An arginine stands beside a patch of hydrophobic side chains on the target, a DUF4440 domain-containing protein from Gammaproteobacteria. The binder is a 75-residue miniprotein with three helices and a short C-terminal tail. All structures and outcomes here are computed predictions, and none has been tested by experiment.

Target sequence: MDIFREIESLEMELVDPGTRKDAARLQELLSDEFLEFGSSGVVIRKSDVLDSANTPSTTTYQLSDFKFKSLGNEHILVTYRSIKSPREIAYRSSVWVKQDGRWQMLHHQSTVVT

Starting binder: MTLEETKERLKELADIYFEYKANGGKGFTNEEFKEMRRKATVLYAEFLKLKAEQGDKDNEDSLYIYEFLSGLRPF

Predicted starting complex, target first:
Amino acid sequence: MDIFREIESLEMELVDPGTRKDAARLQELLSDEFLEFGSSGVVIRKSDVLDSANTPSTTTYQLSDFKFKSLGNEHILVTYRSIKSPREIAYRSSVWVKQDGRWQMLHHQSTVVT
Amino acid sequence: MTLEETKERLKELADIYFEYKANGGKGFTNEEFKEMRRKATVLYAEFLKLKAEQGDKDNEDSLYIYEFLSGLRPF
């Protein structure tokens, strides 16, 4: 599997309901330095994502229009469009870094399409 | 609590959240978001339970509340 397809699969995994309640898997997928600027204007850190695994949610995502830019051998920028249930459309960007043989999300940002 | 009371409390929290967001988010710390999410999550679980028990089908209020809850979560 090429690197871009691997990153696409990881983005899809991160929004999967099973993954979102799996704190151990979230720990593996997120850098300790993870930072998110959320569509609501909230600043989110890794501990917030891990804590969210303990709360019920029915949120679902449809992701499309993935594009990739290599920023270096072990740094990938990915951008895509999302539909976050019930009806939020956003453009999203993430930076993934490879550390110790695995890819981790370093940064995430979304901009809502009005 | 009744379904309508639960719905009203969730709408009150949602109004606060959306107003604060519209004003640029000043003074809303990560801990304040976490506390609001905790309160909203408890109320939302009760709301869903009561909706299921009473067969409530709709509506714009349910969508408003769902958008609020989705907005509080990471990603």

Initially, the binder's tail lies against that arginine, Arg20, while helix 2 meets target Val42, Val43, Thr55 and Pro56, and helix 3 reaches the target loop around Pro86. Each step modifies the reference, the best design so far, and is compared with it.

## Step 1

Changing binder Lys21 to Arg, Tyr66 to Phe and Pro74 to Ile is predicted to destabilize the complex greatly. The variant cannot be placed reliably, so its contacts are unknown. Phe lacks the hydroxyl available to Tyr66 for hydrogen bonds with target Thr58 and Ser85, and Ile lacks proline's backbone constraint, but no single cause can be assigned.

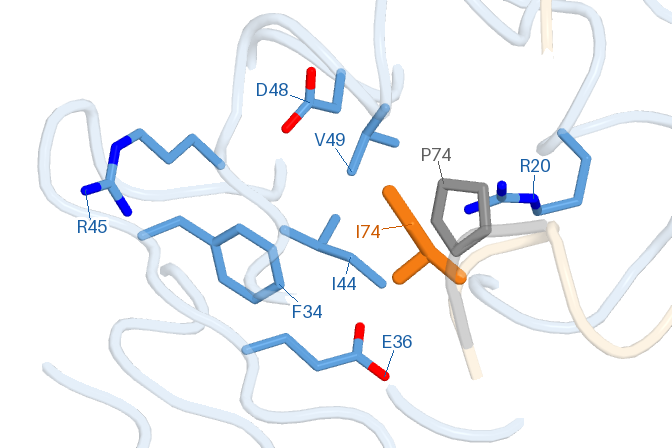
Pro74 to Ile, with the old side chain gray, the new one orange and target residues, including Arg20, Ile44 and Val49, blue. In every panel, a dashed line is a polar contact in that particular model; the discussion ignores those that don't recur across predictions.

## Step 2

For Tyr44 to Thr, Tyr66 to Trp and Phe75 to Gln, the predicted effect is strongly negative. Again, no dependable binding geometry emerges. Binder Phe75 normally rests among target Leu14, Phe34, Val49, Met105 and His108, a largely hydrophobic pocket that probably suits a polar amide poorly, although the other substitutions may contribute.

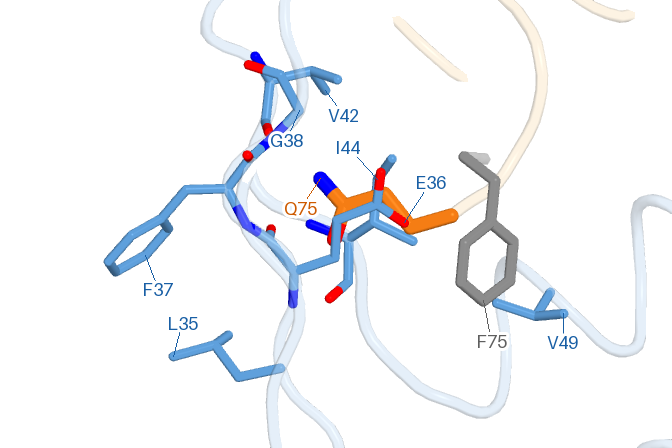
Phe75 to Gln, overlaid on the reference pose, with target Glu36, Ile44 and Val49.

## Step 3

Arg37 to Glu with Phe75 to Leu leaves predicted stability about the same. Binder position 37 gives up only a marginal contact with target Asp48. Leu75 loses target Leu14 and Met105 but keeps Phe34, Val49 and His108, along with backbone hydrogen bonds to Glu36, Tyr61 and Arg92. A smaller hydrophobic residue thus appears adequate. The starting design remains the reference.

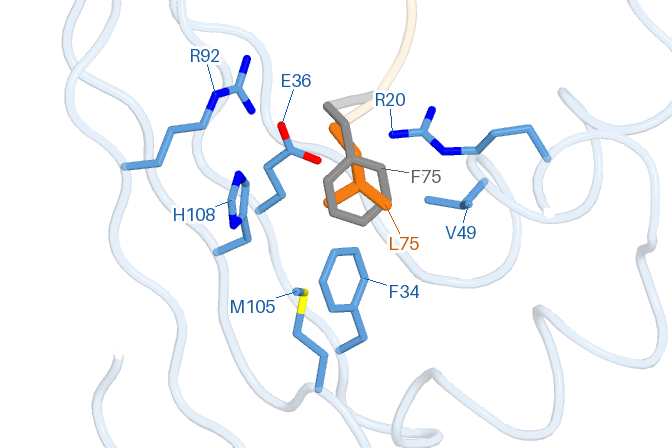
Phe75 to Leu among target Arg20, Phe34, Met105 and His108.

## Step 4

Arg73 to Met with Phe75 to Leu is predicted to stabilize the complex. Met73 forgoes hydrogen bonds to target Thr55 and Ser57, but still lies against Ser57 and adds a backbone bond to Lys84. It also removes a positive charge near target Arg20. Relief of that repulsion is a plausible explanation, since Leu75 was part of a neutral pair in step 3, though neither is tested alone. Both substitutions are carried forward.

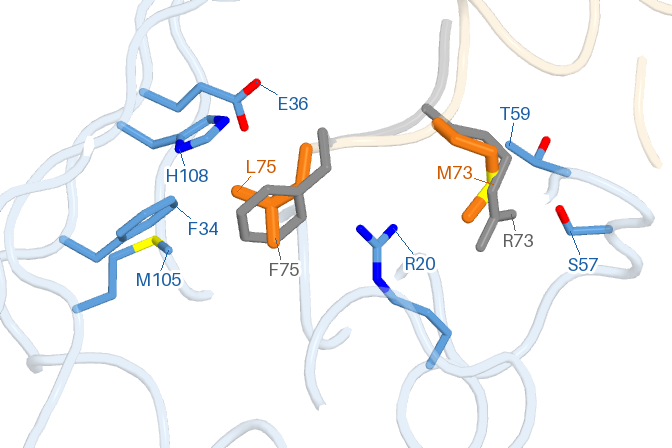
Arg73 to Met and Phe75 to Leu, with target Arg20, Phe34, Ser57 and His108.

## Step 5

The predicted effect of Gly25 to Phe is strongly positive. Where glycine scarcely reaches target Ser40, the ring packs against it. Binder Phe28 also gains contact with Ser40, and binder Asn30 with target Val42 and Val43, while binder Tyr17 and Pro74 lose some packing. The larger, less flexible residue may both fill a gap and settle its loop. Phe25 joins the reference.

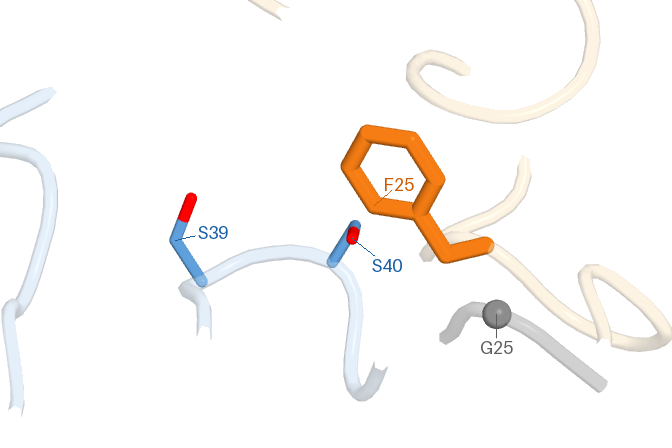
Gly25 to Phe beside target Ser39 and Ser40.

## Step 6

Together, Phe25 to Asn, Phe28 to Thr and Thr41 to Leu are predicted to destabilize the complex severely. The binder loop's aromatic packing against target Ser40 and Val42 disappears, and the binder shifts. Leu41 reaches target Ser52 and binder Arg37 pairs with target Asp48, but these gains apparently cannot replace the rings.

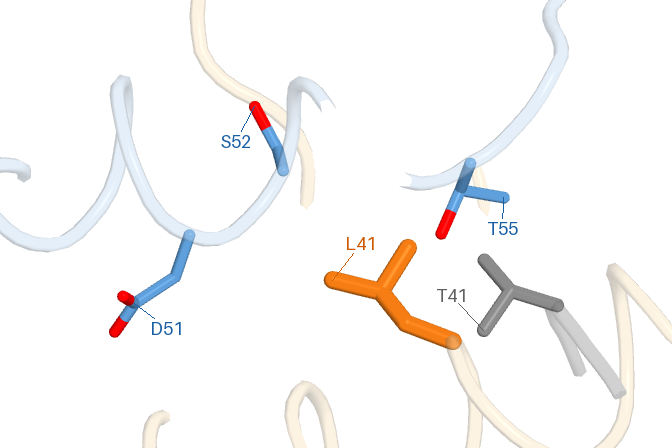
Thr41 to Leu near target Asp51, Ser52 and Thr55.

## Step 7

Asn30 to Val with Met73 to Ile has a large negative predicted effect. Val30 still touches target Val42 but loses Val43, including the hydrogen bond to its backbone, which a hydrocarbon side chain cannot make. Ile73 keeps its backbone bond to target Lys84 but no longer packs there. Either substitution could be responsible.

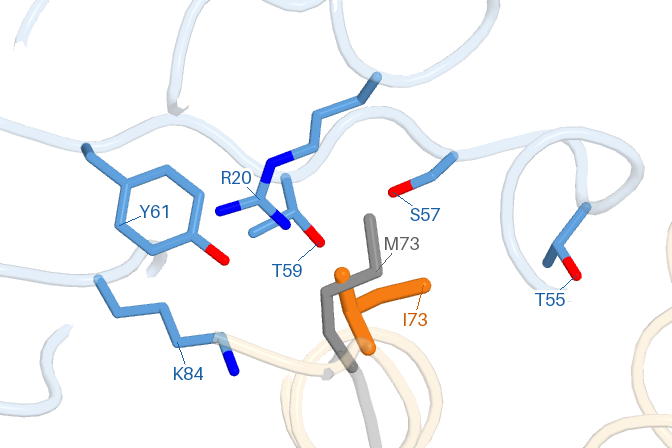
Met73 to Ile with target Arg20, Ser57 and Lys84.

## Step 8

Lys34 to Phe is predicted to be essentially neutral. A salt bridge with target Asp48 gives way to packing against Val42 and Asp48, and nearby contacts rearrange. The exchange of charge pairing for surface burial seems roughly even, and the reference keeps Lys34.

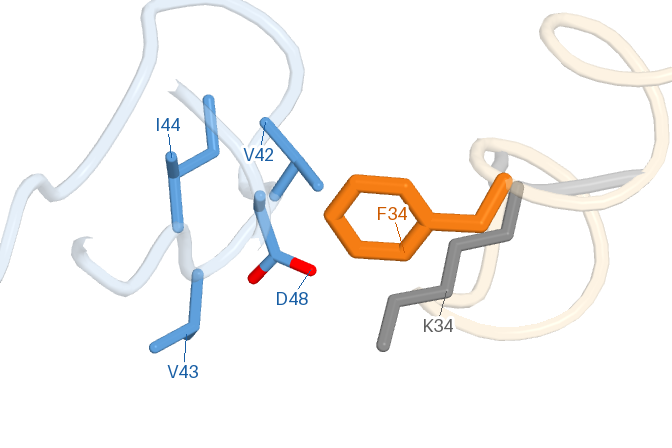
Lys34 to Phe beside target Val42 and Asp48.

## Step 9

A large destabilization is predicted for Phe25 to Leu, Arg37 to Ser and Met73 to Phe. Leu25 still meets target Ser40, and Phe73 spreads onto target Arg20, Ser52 and Thr59. However, binder position 37 loses its hydrogen bond to target Thr55, and binder Asn30 releases target Val43. As in step 7, losing the Val43 bond may matter.

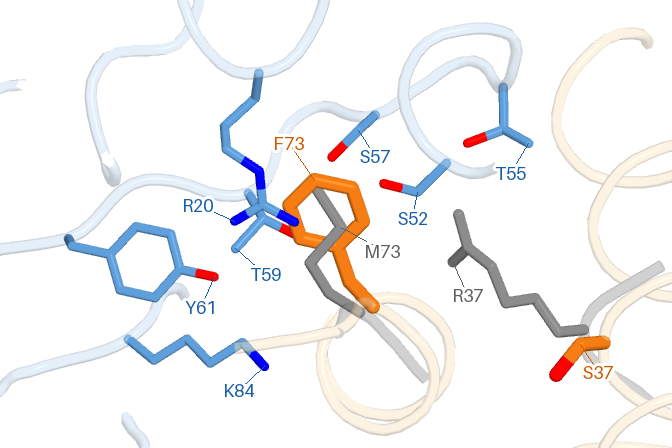
Met73 to Phe and Arg37 to Ser, with target Arg20, Ser52, Thr55 and Ser57.

## Step 10

Glu32 to Lys, Lys34 to Phe and Leu69 to Tyr are predicted to stabilize the complex. Unlike the leucine, Tyr69 engages target Pro56, packing against it and hydrogen bonding to its backbone. Binder Phe34 again covers target Val42 and Asp48, while position 32 has no persistent contact before or after. Because Phe34 alone was neutral, Tyr69 is a likely contributor, but a charge effect from Lys32 cannot be excluded. All three enter the reference.

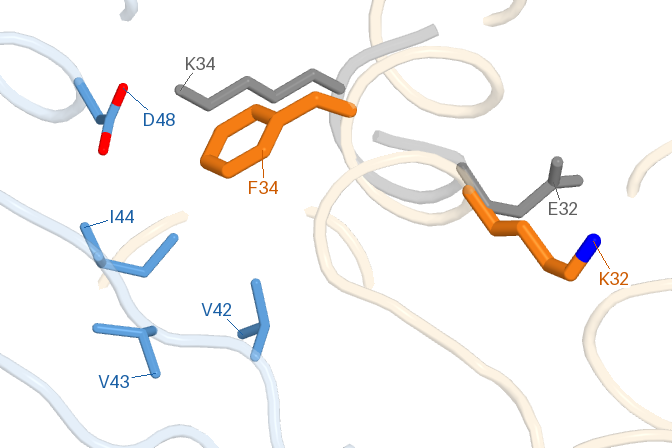
Lys34 to Phe and Glu32 to Lys, with target Val42, Ile44 and Asp48.

## Step 11

With Pro74 to Leu, predicted stability hardly changes. Leucine preserves the backbone hydrogen bond to target Arg20 and the packing against Ile44 and Val49, exchanging Ser52 for Asp48. Hydrophobic character therefore seems more important here than the proline ring itself. The reference retains Pro74.

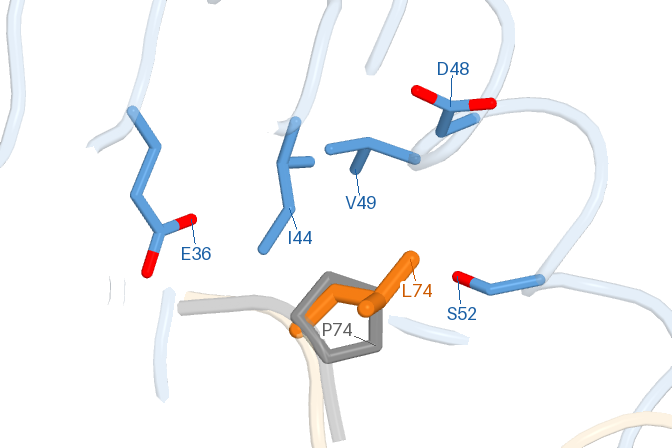
Pro74 to Leu near target Ile44, Asp48, Val49 and Ser52.

## Step 12

The predicted effect of Phe25 to Thr, Phe33 to Tyr and Tyr44 to His is strongly negative. His44 lacks the tyrosine's hydrogen bond to target Thr58 and only grazes Pro56, from which binder Tyr69 also detaches. Thr25 still meets target Ser40, and Tyr33 adds target Ile44. The cost plausibly comes from the losses around Pro56, the smaller residue at binder position 25, or both.

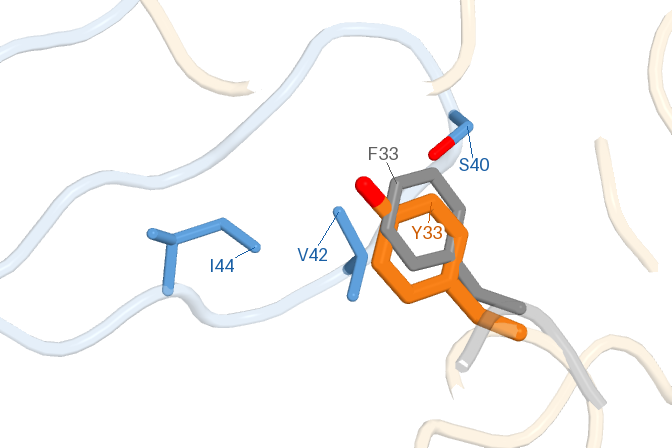
Phe33 to Tyr with target Ser40, Val42 and Ile44.

## Step 13

Leu63 to Pro with Tyr69 to Leu is predicted to destabilize the complex. Leu69 abandons target Pro56, and binder Tyr44 loses its bond to target Thr58, consistent with a useful role for Tyr69. Binder position 63 stays at the fringe of target Pro86, but proline could also distort helix 3.

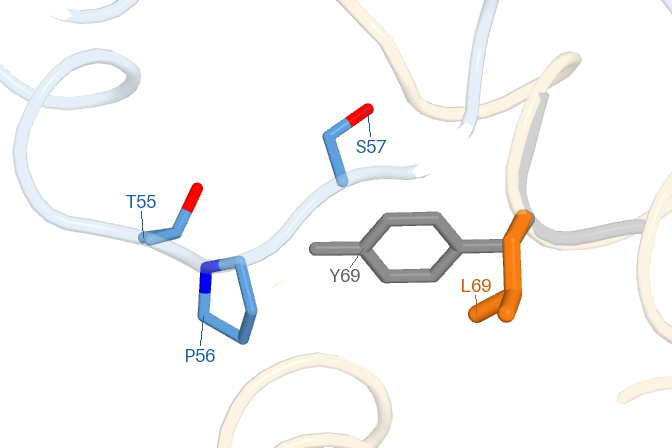
Tyr69 to Leu beside target Thr55, Pro56 and Ser57.

## Step 14

On its own, Asn30 to His has a negative predicted effect. Histidine makes only glancing contact with target Val42 and Val43 and loses the hydrogen bond to the Val43 backbone. Polarity alone seems insufficient, and the size and geometry of asparagine's amide probably matter.

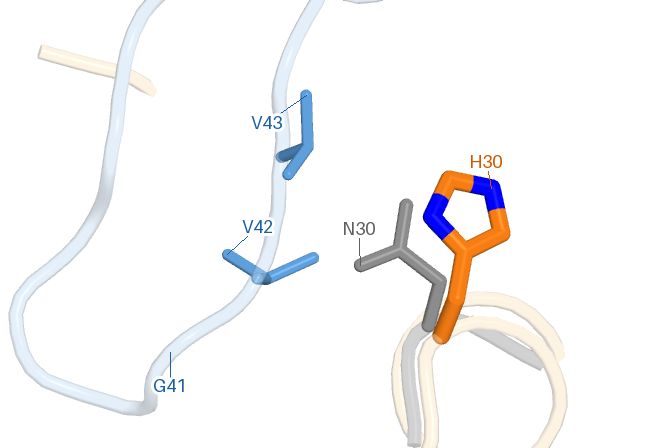
Asn30 to His alongside target Gly41, Val42 and Val43.

## Step 15

Changing Phe33 to His, Phe34 to Met and Ser70 to Ala in the binder is predicted to destabilize the complex. Ala70 keeps its backbone bond to target Lys84 but, lacking a hydroxyl, loses those to Thr59 and Ser85. Met34 no longer reaches target Val42. A new hydrogen bond from His33 to target Ser40 apparently fails to compensate.

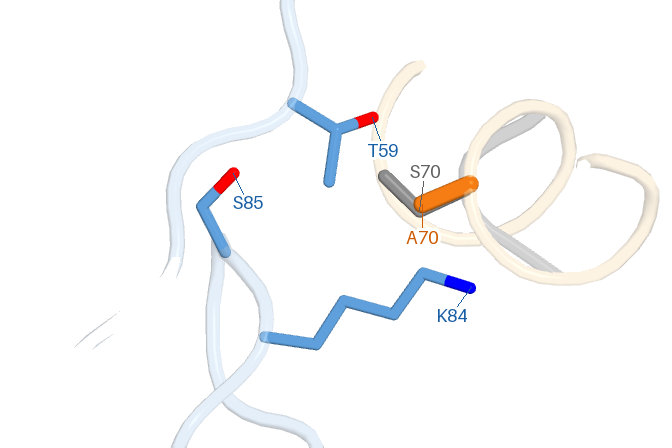
Ser70 to Ala with target Thr59, Lys84 and Ser85.

## Step 16

For Lys21 to Met, Tyr44 to Arg and Leu75 to Lys, the predicted effect is large and negative. Lys75 forms a salt bridge with target Glu11 and a hydrogen bond to Tyr80 but leaves target Phe34, and burying its charge may cost more than these bonds return. Arg44 bonds to the backbone of target Pro56, yet packing on that proline is lost. Position 21 surrenders only a faint contact with target Glu88.

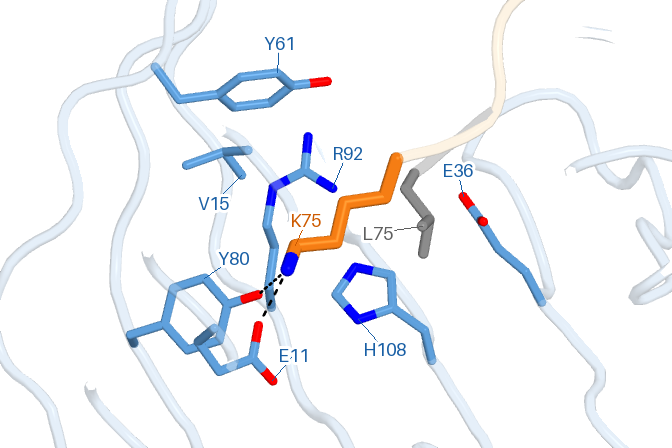
Leu75 to Lys among target Glu11, Glu36, Tyr80 and His108.

## Step 17

Pro74 to Asp is predicted to destabilize the complex. Aspartate gains a salt bridge with target Arg20 but sits near the like charge of Glu36 and loses packing against Val49 and Ser52. Binder Leu75 also loses its backbone bond to target Tyr61. Since leucine is tolerated at position 74, charge and reduced hydrophobic contact are likelier causes than the missing ring.

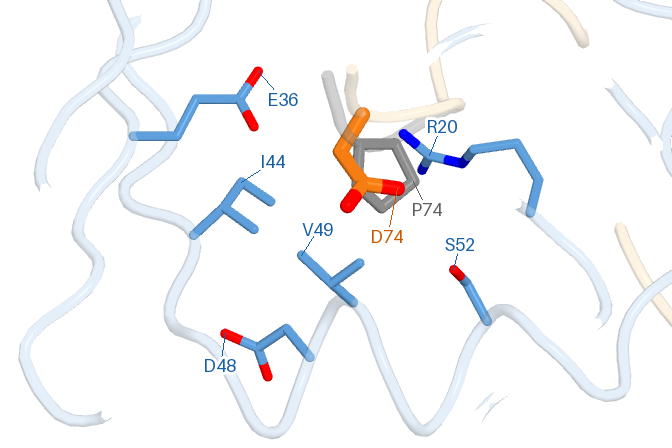
Pro74 to Asp near target Arg20, Glu36, Ile44 and Val49.

## The resulting design

The best design is the reference from step 10: MTLEETKERLKELADIYFEYKANGFKGFTNEKFFEMRRKATVLYAEFLKLKAEQGDKDNEDSLYIYEFYSGLMPL

It carries Gly25 to Phe, Glu32 to Lys, Lys34 to Phe, Leu69 to Tyr, Arg73 to Met and Phe75 to Leu. Its interface is modelled with confidence, and its complex is predicted to be far more stable than the starting one.

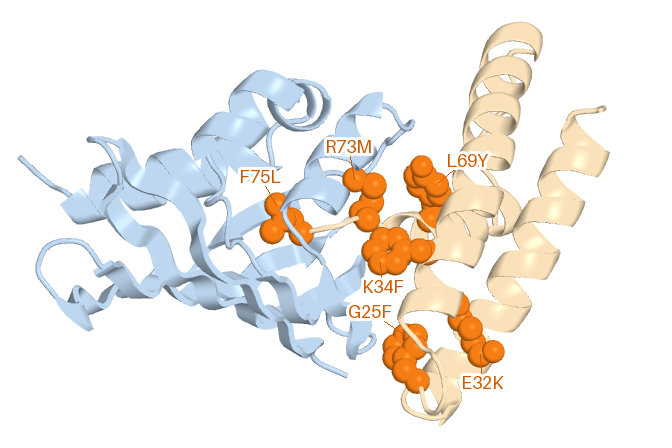
The final complex, with the target pale blue, the binder pale orange and side chains that differ from the start as orange spheres.

## What the predictions favor

In the binder's tail, the predictions favor uncharged, hydrophobic side chains: Met at 73, Pro or Leu at 74, and Leu or Phe at 75. The tail's backbone supplies the hydrogen bonds, to target Arg20, Glu36, Tyr61, Lys84 and Arg92. Designs with a charged side chain here fare worse, even when it forms a salt bridge.

Along target Ser40 to Val43, they favor an aromatic cover and a precisely placed amide. Binder Phe25 and Asn30 have the clearest support, each from a single substitution. Phe28 and Phe33 add packing, and position 34 accepts Lys or Phe.

At the target loops bearing Pro56 and Ser85, they favor binder Tyr44 and Tyr69, which combine packing with hydrogen bonding, and the small hydroxyl of Ser70, although this evidence comes from combined substitutions. The changes to avoid, by these predictions, are shrinking the aromatic residues at 25, 28, 44 and 69, removing the side-chain hydrogen bonds of Asn30 or Ser70, and placing charged side chains in the tail.